# Designing a nanobody against an ArsR/SmtB family transcription factor

Target, from *Corynebacterium diphtheriae*: MSICNDGAMSTPEPLQCITIPVAMPSADLVRRQSLVFKALGDPNRLTLMYLVASAYPATICVCDLTAALDLQQPTVSHHLRVLVDTGLLQREKRGNWVHYSLMPGAWEIVRAVQAVQTTQAT

Starting nanobody, numbered sequentially along the chain: QVQLQESGGGLVQAGGSLRLSCAASGRMNLVTNFGWYRQAPGKERELVATIVFGHAEVYADSVRGRFTIARDNAKNTVYLQMNSLNPEDTAVYYCNAETKVHISQMRFRYWGQGTQVTVSS

Predicted structure:
Amino acid sequence: MSICNDGAMSTPEPLQCITIPVAMPSADLVRRQSLVFKALGDPNRLTLMYLVASAYPATICVCDLTAALDLQQPTVSHHLRVLVDTGLLQREKRGNWVHYSLMPGAWEIVRAVQAVQTTQAT
Amino acid sequence: QVQLQESGGGLVQAGGSLRLSCAASGRMNLVTNFGWYRQAPGKERELVATIVFGHAEVYADSVRGRFTIARDNAKNTVYLQMNSLNPEDTAVYYCNAETKVHISQMRFRYWGQGTQVTVSS
Repeated sequence: MSICNDGAMSTPEPLQCITIPVAMPSADLVRRQSLVFKALGDPNRLTLMYLVASAYPATICVCDLTAALDLQQPTVSHHLRVLVDTGLLQREKRGNWVHYSLMPGAWEIVRAVQAVQTTQAT
Repeated sequence: QVQLQESGGGLVQAGGSLRLSCAASGRMNLVTNFGWYRQAPGKERELVATIVFGHAEVYADSVRGRFTIARDNAKNTVYLQMNSLNPEDTAVYYCNAETKVHISQMRFRYWGQGTQVTVSS
């Protein structure tokens, strides 16, 4: 059932339309969703998500991701594997290079995380 | 807004080098990506190299190891050093700046007018 069609008047900043599920999602779906947020609850993995998102529509090579972080290569590879396994990133081998991009839906998650971030110091 | 002006293109022999410059003016404080794209005749515009979040260097596979991107923050200028050029690098090179960070605002892409790079055999 959608809430946004209950006769809301138009405004310069209109109310957000919220779709609420009719029934509780399955326990398995809730568990899978929980794992996504656990994966993002690490600063290094969140940084990787921002880097990959910022390269869109291009993909980004693991070599560039590793060079961008102050971490050991095996640590970066581990974080990337976690993000792939939870369905947030897609891995693609292109010849000698390994590239990463956002899976469908992951863009919306990055956008939502940014919305939690209100302002930065000027 | 952001204004971008490229320079440094030209004709060069295969194996040679060339350095492109792009001076930016305007509201650079919201720009997250600052770099270079290129477009060969009949092909789509493609990423060459860009600096993300002011420090992370991203390269297309076809130029990795041959091209180097660098930024001079004091001059709001990005450079592309192109070494070991081959005829496949022939294209119009476009300076690019992008804002990609704020969820409540549209992502904006700004382009220069382009500079021709021609690599002869």

All structures and binding effects here are computed rather than measured.

## Step 1: Tyr59Phe

Following Tyr59Phe in CDR2, predicted binding is sharply reduced, and the nanobody cannot be placed reliably. Tyr59 hydrogen-bonds to target Asp64 through its backbone. Phenylalanine removes only the side-chain hydroxyl, so that contact does not explain the loss.

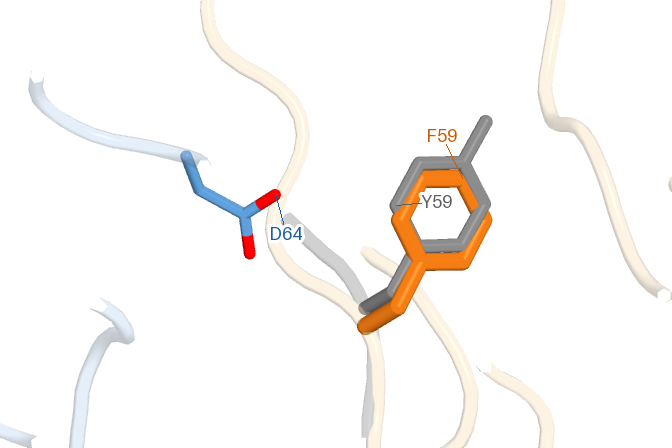
Tyr59Phe overlaid on the earlier pose near target Asp64, with the old side chain gray, the new one orange and target residues blue. Dashes in these pictures mark polar contacts in a single prediction; only those that persist from model to model count as bonds in the text.

## Step 2: Tyr59Arg

Tyr59Arg should come out far behind the working design, still the starting sequence. Arginine could in principle pair with target Asp64, yet no dependable pose emerges. A complementary charge appears to be no substitute for tyrosine here.

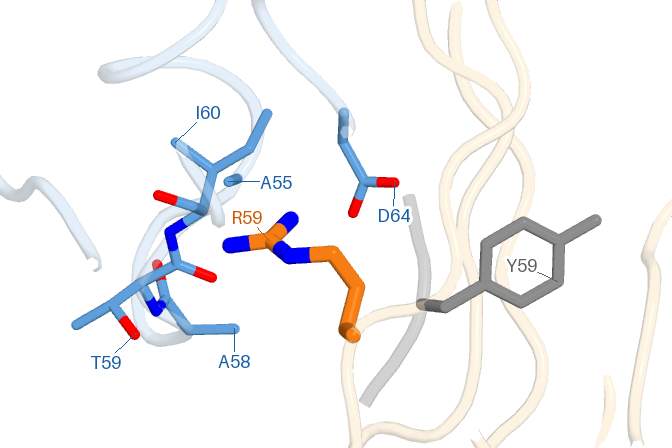
Tyr59Arg overlaid on the earlier pose, with target Ala55, Ile60 and Asp64.

## Step 3: Val58Lys and Val101Leu

After Val58Lys and Val101Leu, the binder is expected to hold on much more loosely, with no clear placement. Val58 in CDR2 rests against target Ile60, while Val101 in CDR3 has no stable partner. Lysine may suit that nonpolar contact poorly, but this pairing cannot separate the two effects.

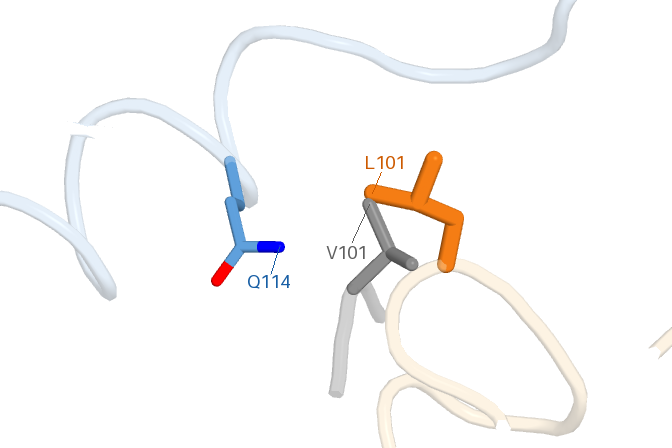
Val101Leu overlaid on the earlier pose, near target Gln114.

## Step 4: His55Asn

The computed effect of His55Asn in CDR2 is favorable, and this becomes the working design. Histidine only grazes target Ala68, and asparagine makes no lasting contact, but the pose shifts. Binder Val52 now meets target Ser54, and Ile103 reaches Tyr50 and Ser54. Binder Phe53 leaves target Leu51, and Ile103 leaves Ala115. The benefit probably comes from this reseating.

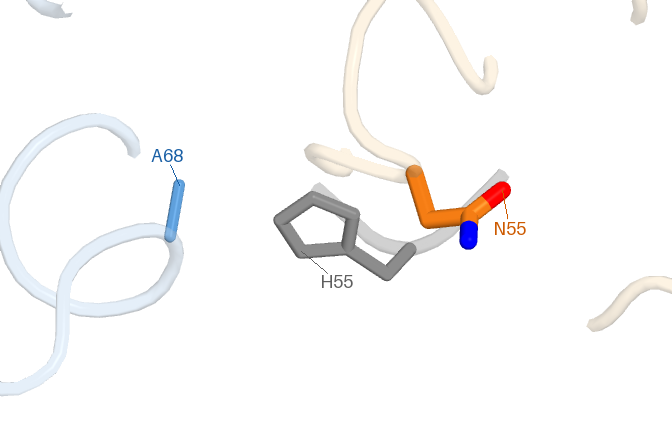
His55Asn beside target Ala68.

## Step 5: Val52Pro and Tyr59Phe

With Val52Pro and Tyr59Phe, interaction is predicted to be strongly disfavored, and the pose is uncertain. Proline could distort CDR2 where Val52 meets target Ser54. However, Tyr59Phe was already damaging alone, so proline's share is unknown.

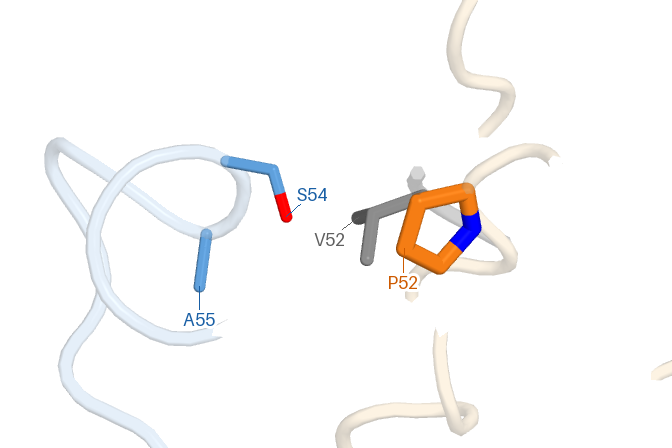
Val52Pro overlaid on the earlier pose, with target Ser54 and Ala55.

## Step 6: His102Ser

In modelled binding, the His102Ser variant is severely impaired. This CDR3 histidine lies against target Arg111, a contact the shorter serine does not keep. Binder Lys100 also loses its hydrogen bond to the target's Ser54 backbone, and Ile103 leaves Tyr50 and Ser54. Histidine may therefore help position the whole loop.

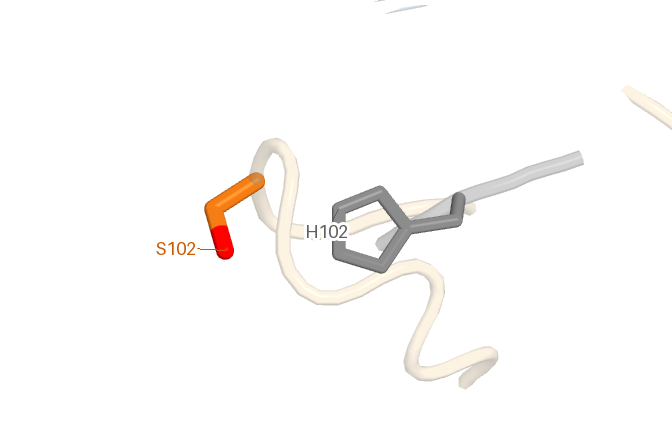
His102Ser, with the old binder overlaid on the new pose and no target residue close enough to draw.

## Step 7: Phe53Leu and Asn55Leu

Following Phe53Leu and Asn55Leu, predicted binding is enhanced, and both are carried forward. Phe53 touches only target Tyr50, whereas Leu53 contacts Tyr50, Leu51 and Ser54. Leu55 adds contacts with target Leu51 and Ala68, and binder Ala56 also reaches Leu51.

Meanwhile, binder Ile103 gives up target Tyr50, Ser54 and a backbone hydrogen bond to Gln114. Better nonpolar coverage of this helical surface plausibly outweighs those losses, though neither leucine can be credited alone.

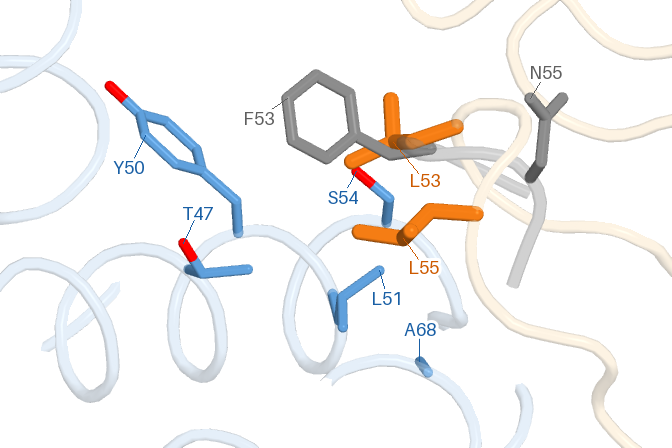
Phe53Leu and Asn55Leu with target Tyr50, Leu51, Ser54 and Ala68.

## Step 8: Asn33Gly and Tyr59Arg

Asn33Gly with Tyr59Arg should fall far behind the working design, and no convincing complex forms. Asn33 in CDR1 hydrogen-bonds to the target's Ser54 backbone, and glycine has no side chain to do so. Tyr59Arg, already costly in step 2, could account for the result by itself.

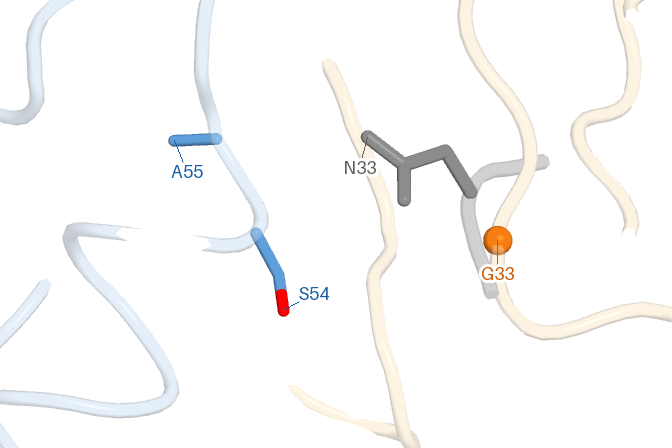
Asn33Gly overlaid on the earlier pose, with target Ser54 and Ala55.

## Step 9: Val52Gly, Ala56Ile and Lys100Trp

After Val52Gly, Ala56Ile and Lys100Trp, the expected grip is much looser, and the placement is unresolved. Glycine removes the side chain touching target Ser54, and isoleucine adds bulk beside target Leu51. Tryptophan replaces a CDR3 lysine that hydrogen-bonds to the target backbone at Ser54 and Tyr56. Any of these could contribute.

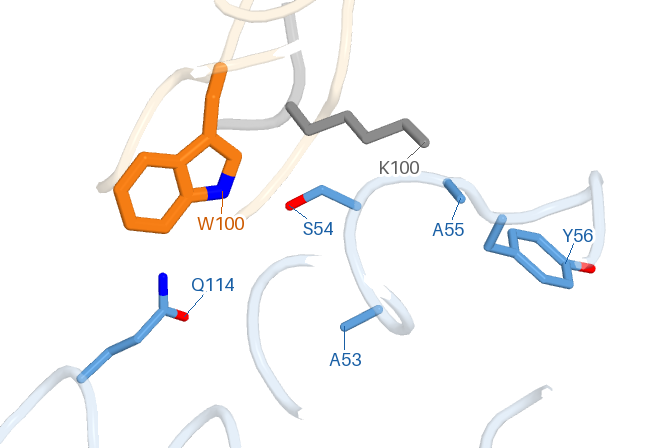
Lys100Trp overlaid on the earlier pose, with target Ser54, Tyr56 and Gln114.

## Step 10: Leu53Ile and Ile103Val

The computed effect of Leu53Ile with Ile103Val is highly unfavorable, leaving no trustworthy pose. Ile103 has no consistent contact in the working design, whereas Leu53 meets target Tyr50, Leu51 and Ser54. Isoleucine branches closer to the backbone and may fit there badly, although its effect is not isolated.

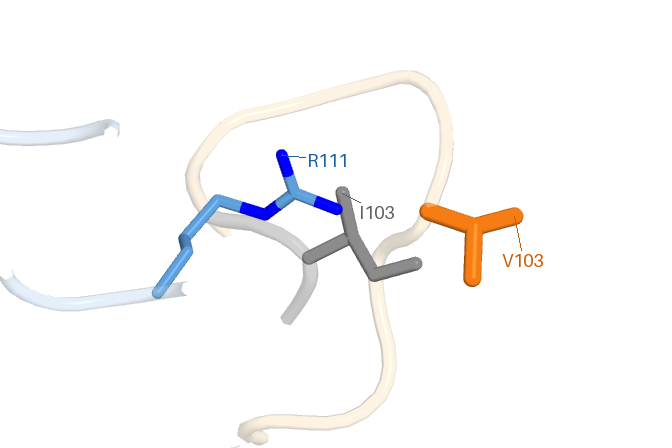
Ile103Val near target Arg111.

## Step 11: Glu57Gln, Val58Ile and Tyr59Trp

With Glu57Gln, Val58Ile and Tyr59Trp in CDR2, interaction is predicted to be heavily disfavored. Position 57 skims target Asp64 as before, and Ile58 keeps target Ile60 while adding Ala55. Trp59 leans against Asp64 but lacks tyrosine's backbone hydrogen bond.

Binder Lys100 also loses its bond to target Ser54, and Ser104 leaves target Trp107. The added bulk may displace the binder enough to cost it these contacts.

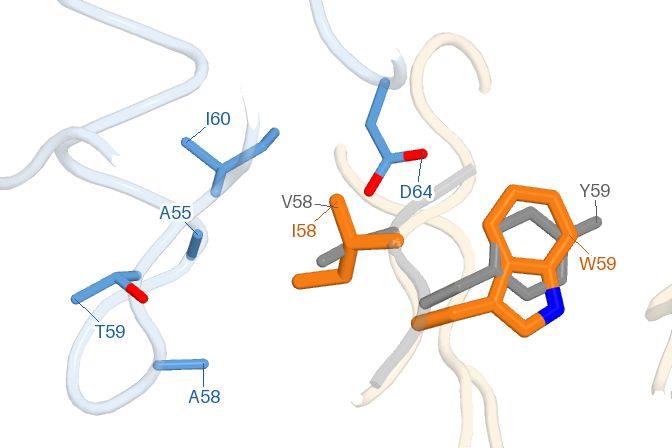
Val58Ile and Tyr59Trp with target Ala55, Ile60 and Asp64.

## Step 12: Tyr59Arg

In modelled binding, Tyr59Arg leaves the working design greatly impaired. As in step 2, a binder anchored to target Asp64 becomes one that cannot be placed with confidence. The leucines at 53 and 55 do not compensate.

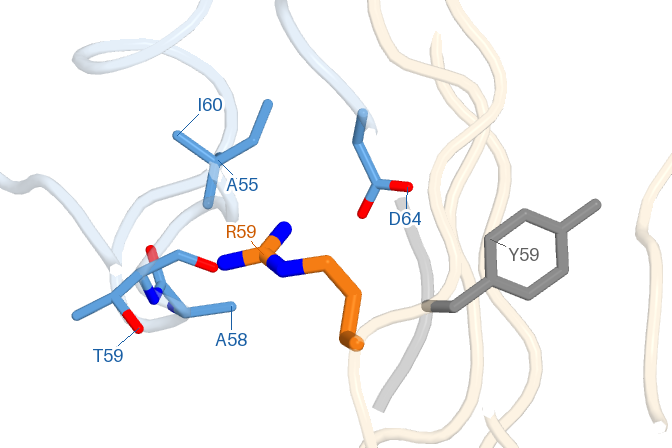
Tyr59Arg overlaid on the preceding pose, with target Ala55, Ile60 and Asp64.

## Step 13: Val101Leu

Following Val101Leu, predicted binding is essentially unaltered, and the working design keeps valine. Neither residue engages the target consistently, though binder Ser104 loses target Trp107. This tolerance points to Val58Lys as the likelier problem in step 3, with the caveat that the background has changed.

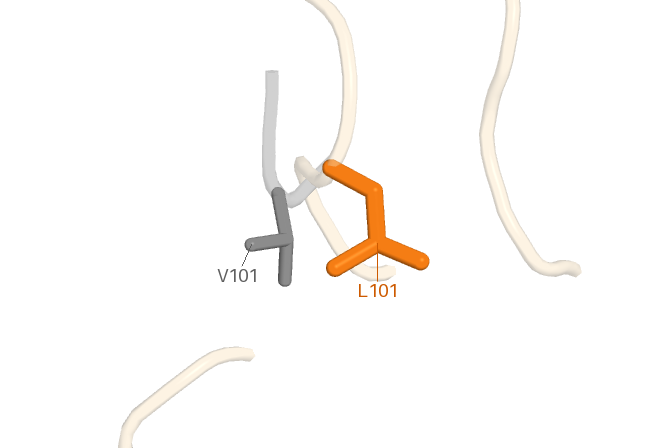
Val101Leu, with no target residue close enough to draw.

## Step 14: Leu53Asn

Leu53Asn should come out behind the working design. Asparagine trades leucine's packing against target Tyr50, Leu51 and Ser54 for a hydrogen bond to Ser54. Binder Arg107 also gains contact and a hydrogen bond with Ser54, and Val52 reaches target Ala55.

However, binder Leu55 loses target Ala68, Lys100 its Ser54 bond, and Ser104 its Trp107 contact. The new polar bonds apparently do not make up for the lost packing.

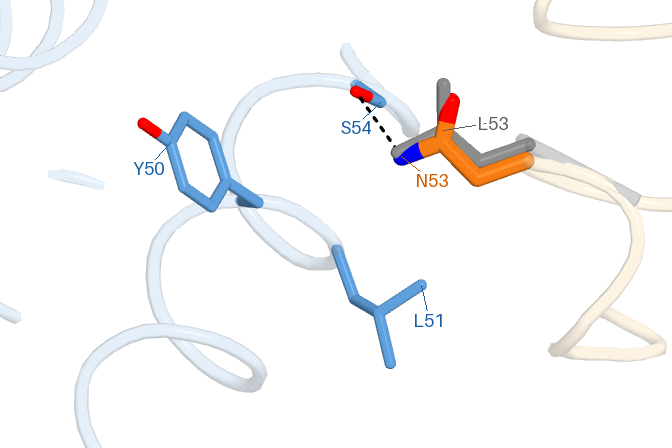
Leu53Asn with target Tyr50, Leu51 and Ser54.

## Step 15: Val58Ala and Tyr59Phe

After Val58Ala and Tyr59Phe, the binder is expected to hold on far more weakly, without a well-defined pose. Alanine offers less surface to target Ile60 than valine does. Since Tyr59Phe is damaging on its own, the pair reveals little about position 58.

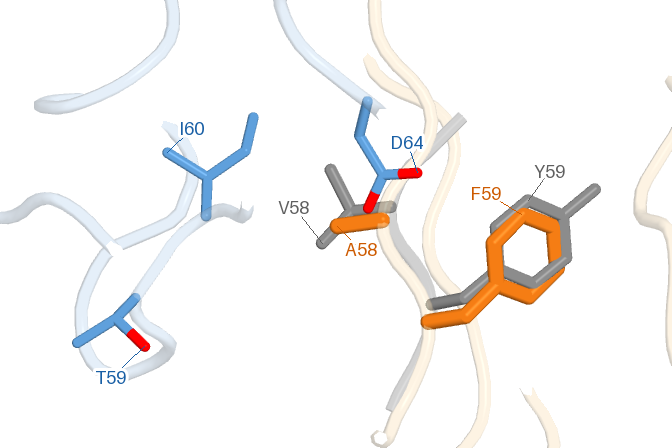
Val58Ala and Tyr59Phe overlaid on the earlier pose, with target Thr59, Ile60 and Asp64.

## Step 16: Val52Ile

The computed effect of Val52Ile is strongly unfavorable. Isoleucine keeps target Ser54 and adds Ala55, but the neighboring binder Leu53 loses Tyr50, Leu51 and Ser54. One extra carbon seems enough to push that leucine off the helix.

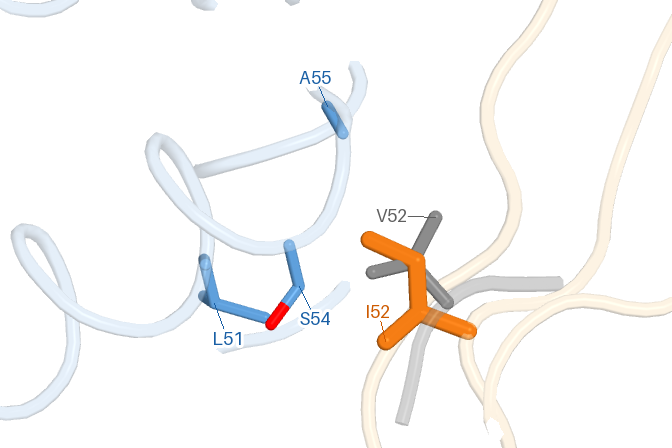
Val52Ile with target Leu51, Ser54 and Ala55.

## Step 17: Ala56Val and Ser104Asp

With Ala56Val and Ser104Asp, interaction is predicted to be greatly disfavored. Val56 extends alanine's contact with target Leu51 to Asp64, Leu65 and Ala68. Binder Val52 gains target Ala55, but Leu55 loses Ala68. In CDR3, Asp104 gives up serine's contact with target Trp107 and only brushes Arg111. Crowding in CDR2, a poorly placed charge, or both may be responsible.

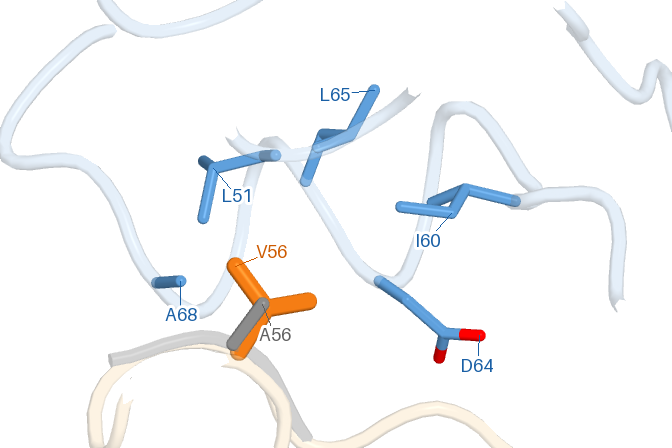
Ala56Val with target Leu51, Asp64, Leu65 and Ala68.

## Step 18: Glu57His, Ser104Glu and Arg107Asn

In modelled binding, the variant with Glu57His, Ser104Glu and Arg107Asn is improved, and all three are kept. Position 57 remains in marginal contact with target Asp64, and Asn107 drops arginine's faint contacts with target Tyr56 and Pro57.

Glu104 exchanges serine's contact with target Trp107 for packing and a salt bridge with Arg111. Glutamate's extra length may supply the reach that aspartate lacked. This is the most visible gain, but the three substitutions are not tested separately.

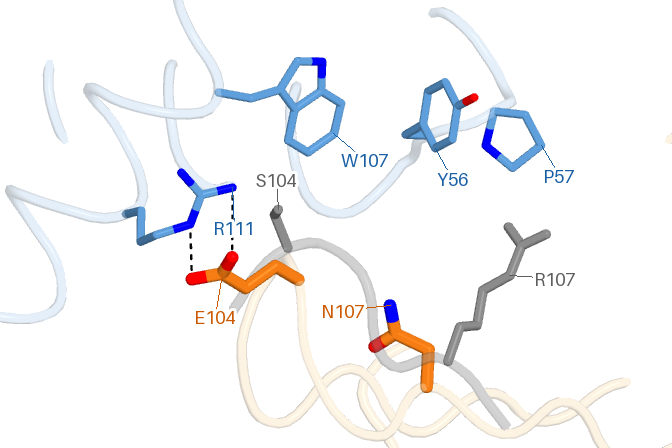
Ser104Glu and Arg107Asn with target Tyr56, Pro57, Trp107 and Arg111.

## What this target wants from a binder

The best design carries Phe53Leu, His55Leu, Glu57His, Ser104Glu and Arg107Asn. It is predicted to bind far better than the start, with a confidently modelled interface.

Final sequence: QVQLQESGGGLVQAGGSLRLSCAASGRMNLVTNFGWYRQAPGKERELVATIVLGLAHVYADSVRGRFTIARDNAKNTVYLQMNSLNPEDTAVYYCNAETKVHIEQMNFRYWGQGTQVTVSS

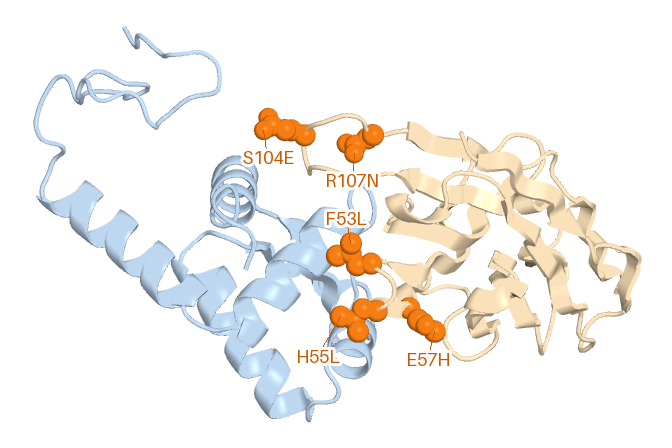
The final complex, with the target pale blue, the binder pale orange and side chains that differ from the start as orange spheres.

The predictions favor closely fitted nonpolar side chains over the target surface formed by Tyr50, Leu51, Ser54 and Ala68. Binder Val52, Leu53, Leu55 and Ala56 cover it, while Val58 meets target Ile60.

Polar anchors surround this patch. Binder Asn33 and Lys100 hydrogen-bond to the target backbone at Ser54, with Lys100 also reaching Tyr56, and the Tyr59 backbone bonds to target Asp64. In the framework, binder Arg64 forms a salt bridge with Asp64, and Asp61 contacts target Trp97 and His99, although neither binder position was varied. In CDR3, the predictions favor histidine over serine at 102, and the best design sets Ile103 against target Trp107 and Val110, and Glu104 against Arg111.

Above all, the predictions argue against replacing Tyr59, enlarging Val52, or putting a polar residue such as asparagine at 53. Extra bulk at 56 and changes to Val58 are also suspect, though seen only in combinations. Added contacts do not seem to help when they unseat their neighbors.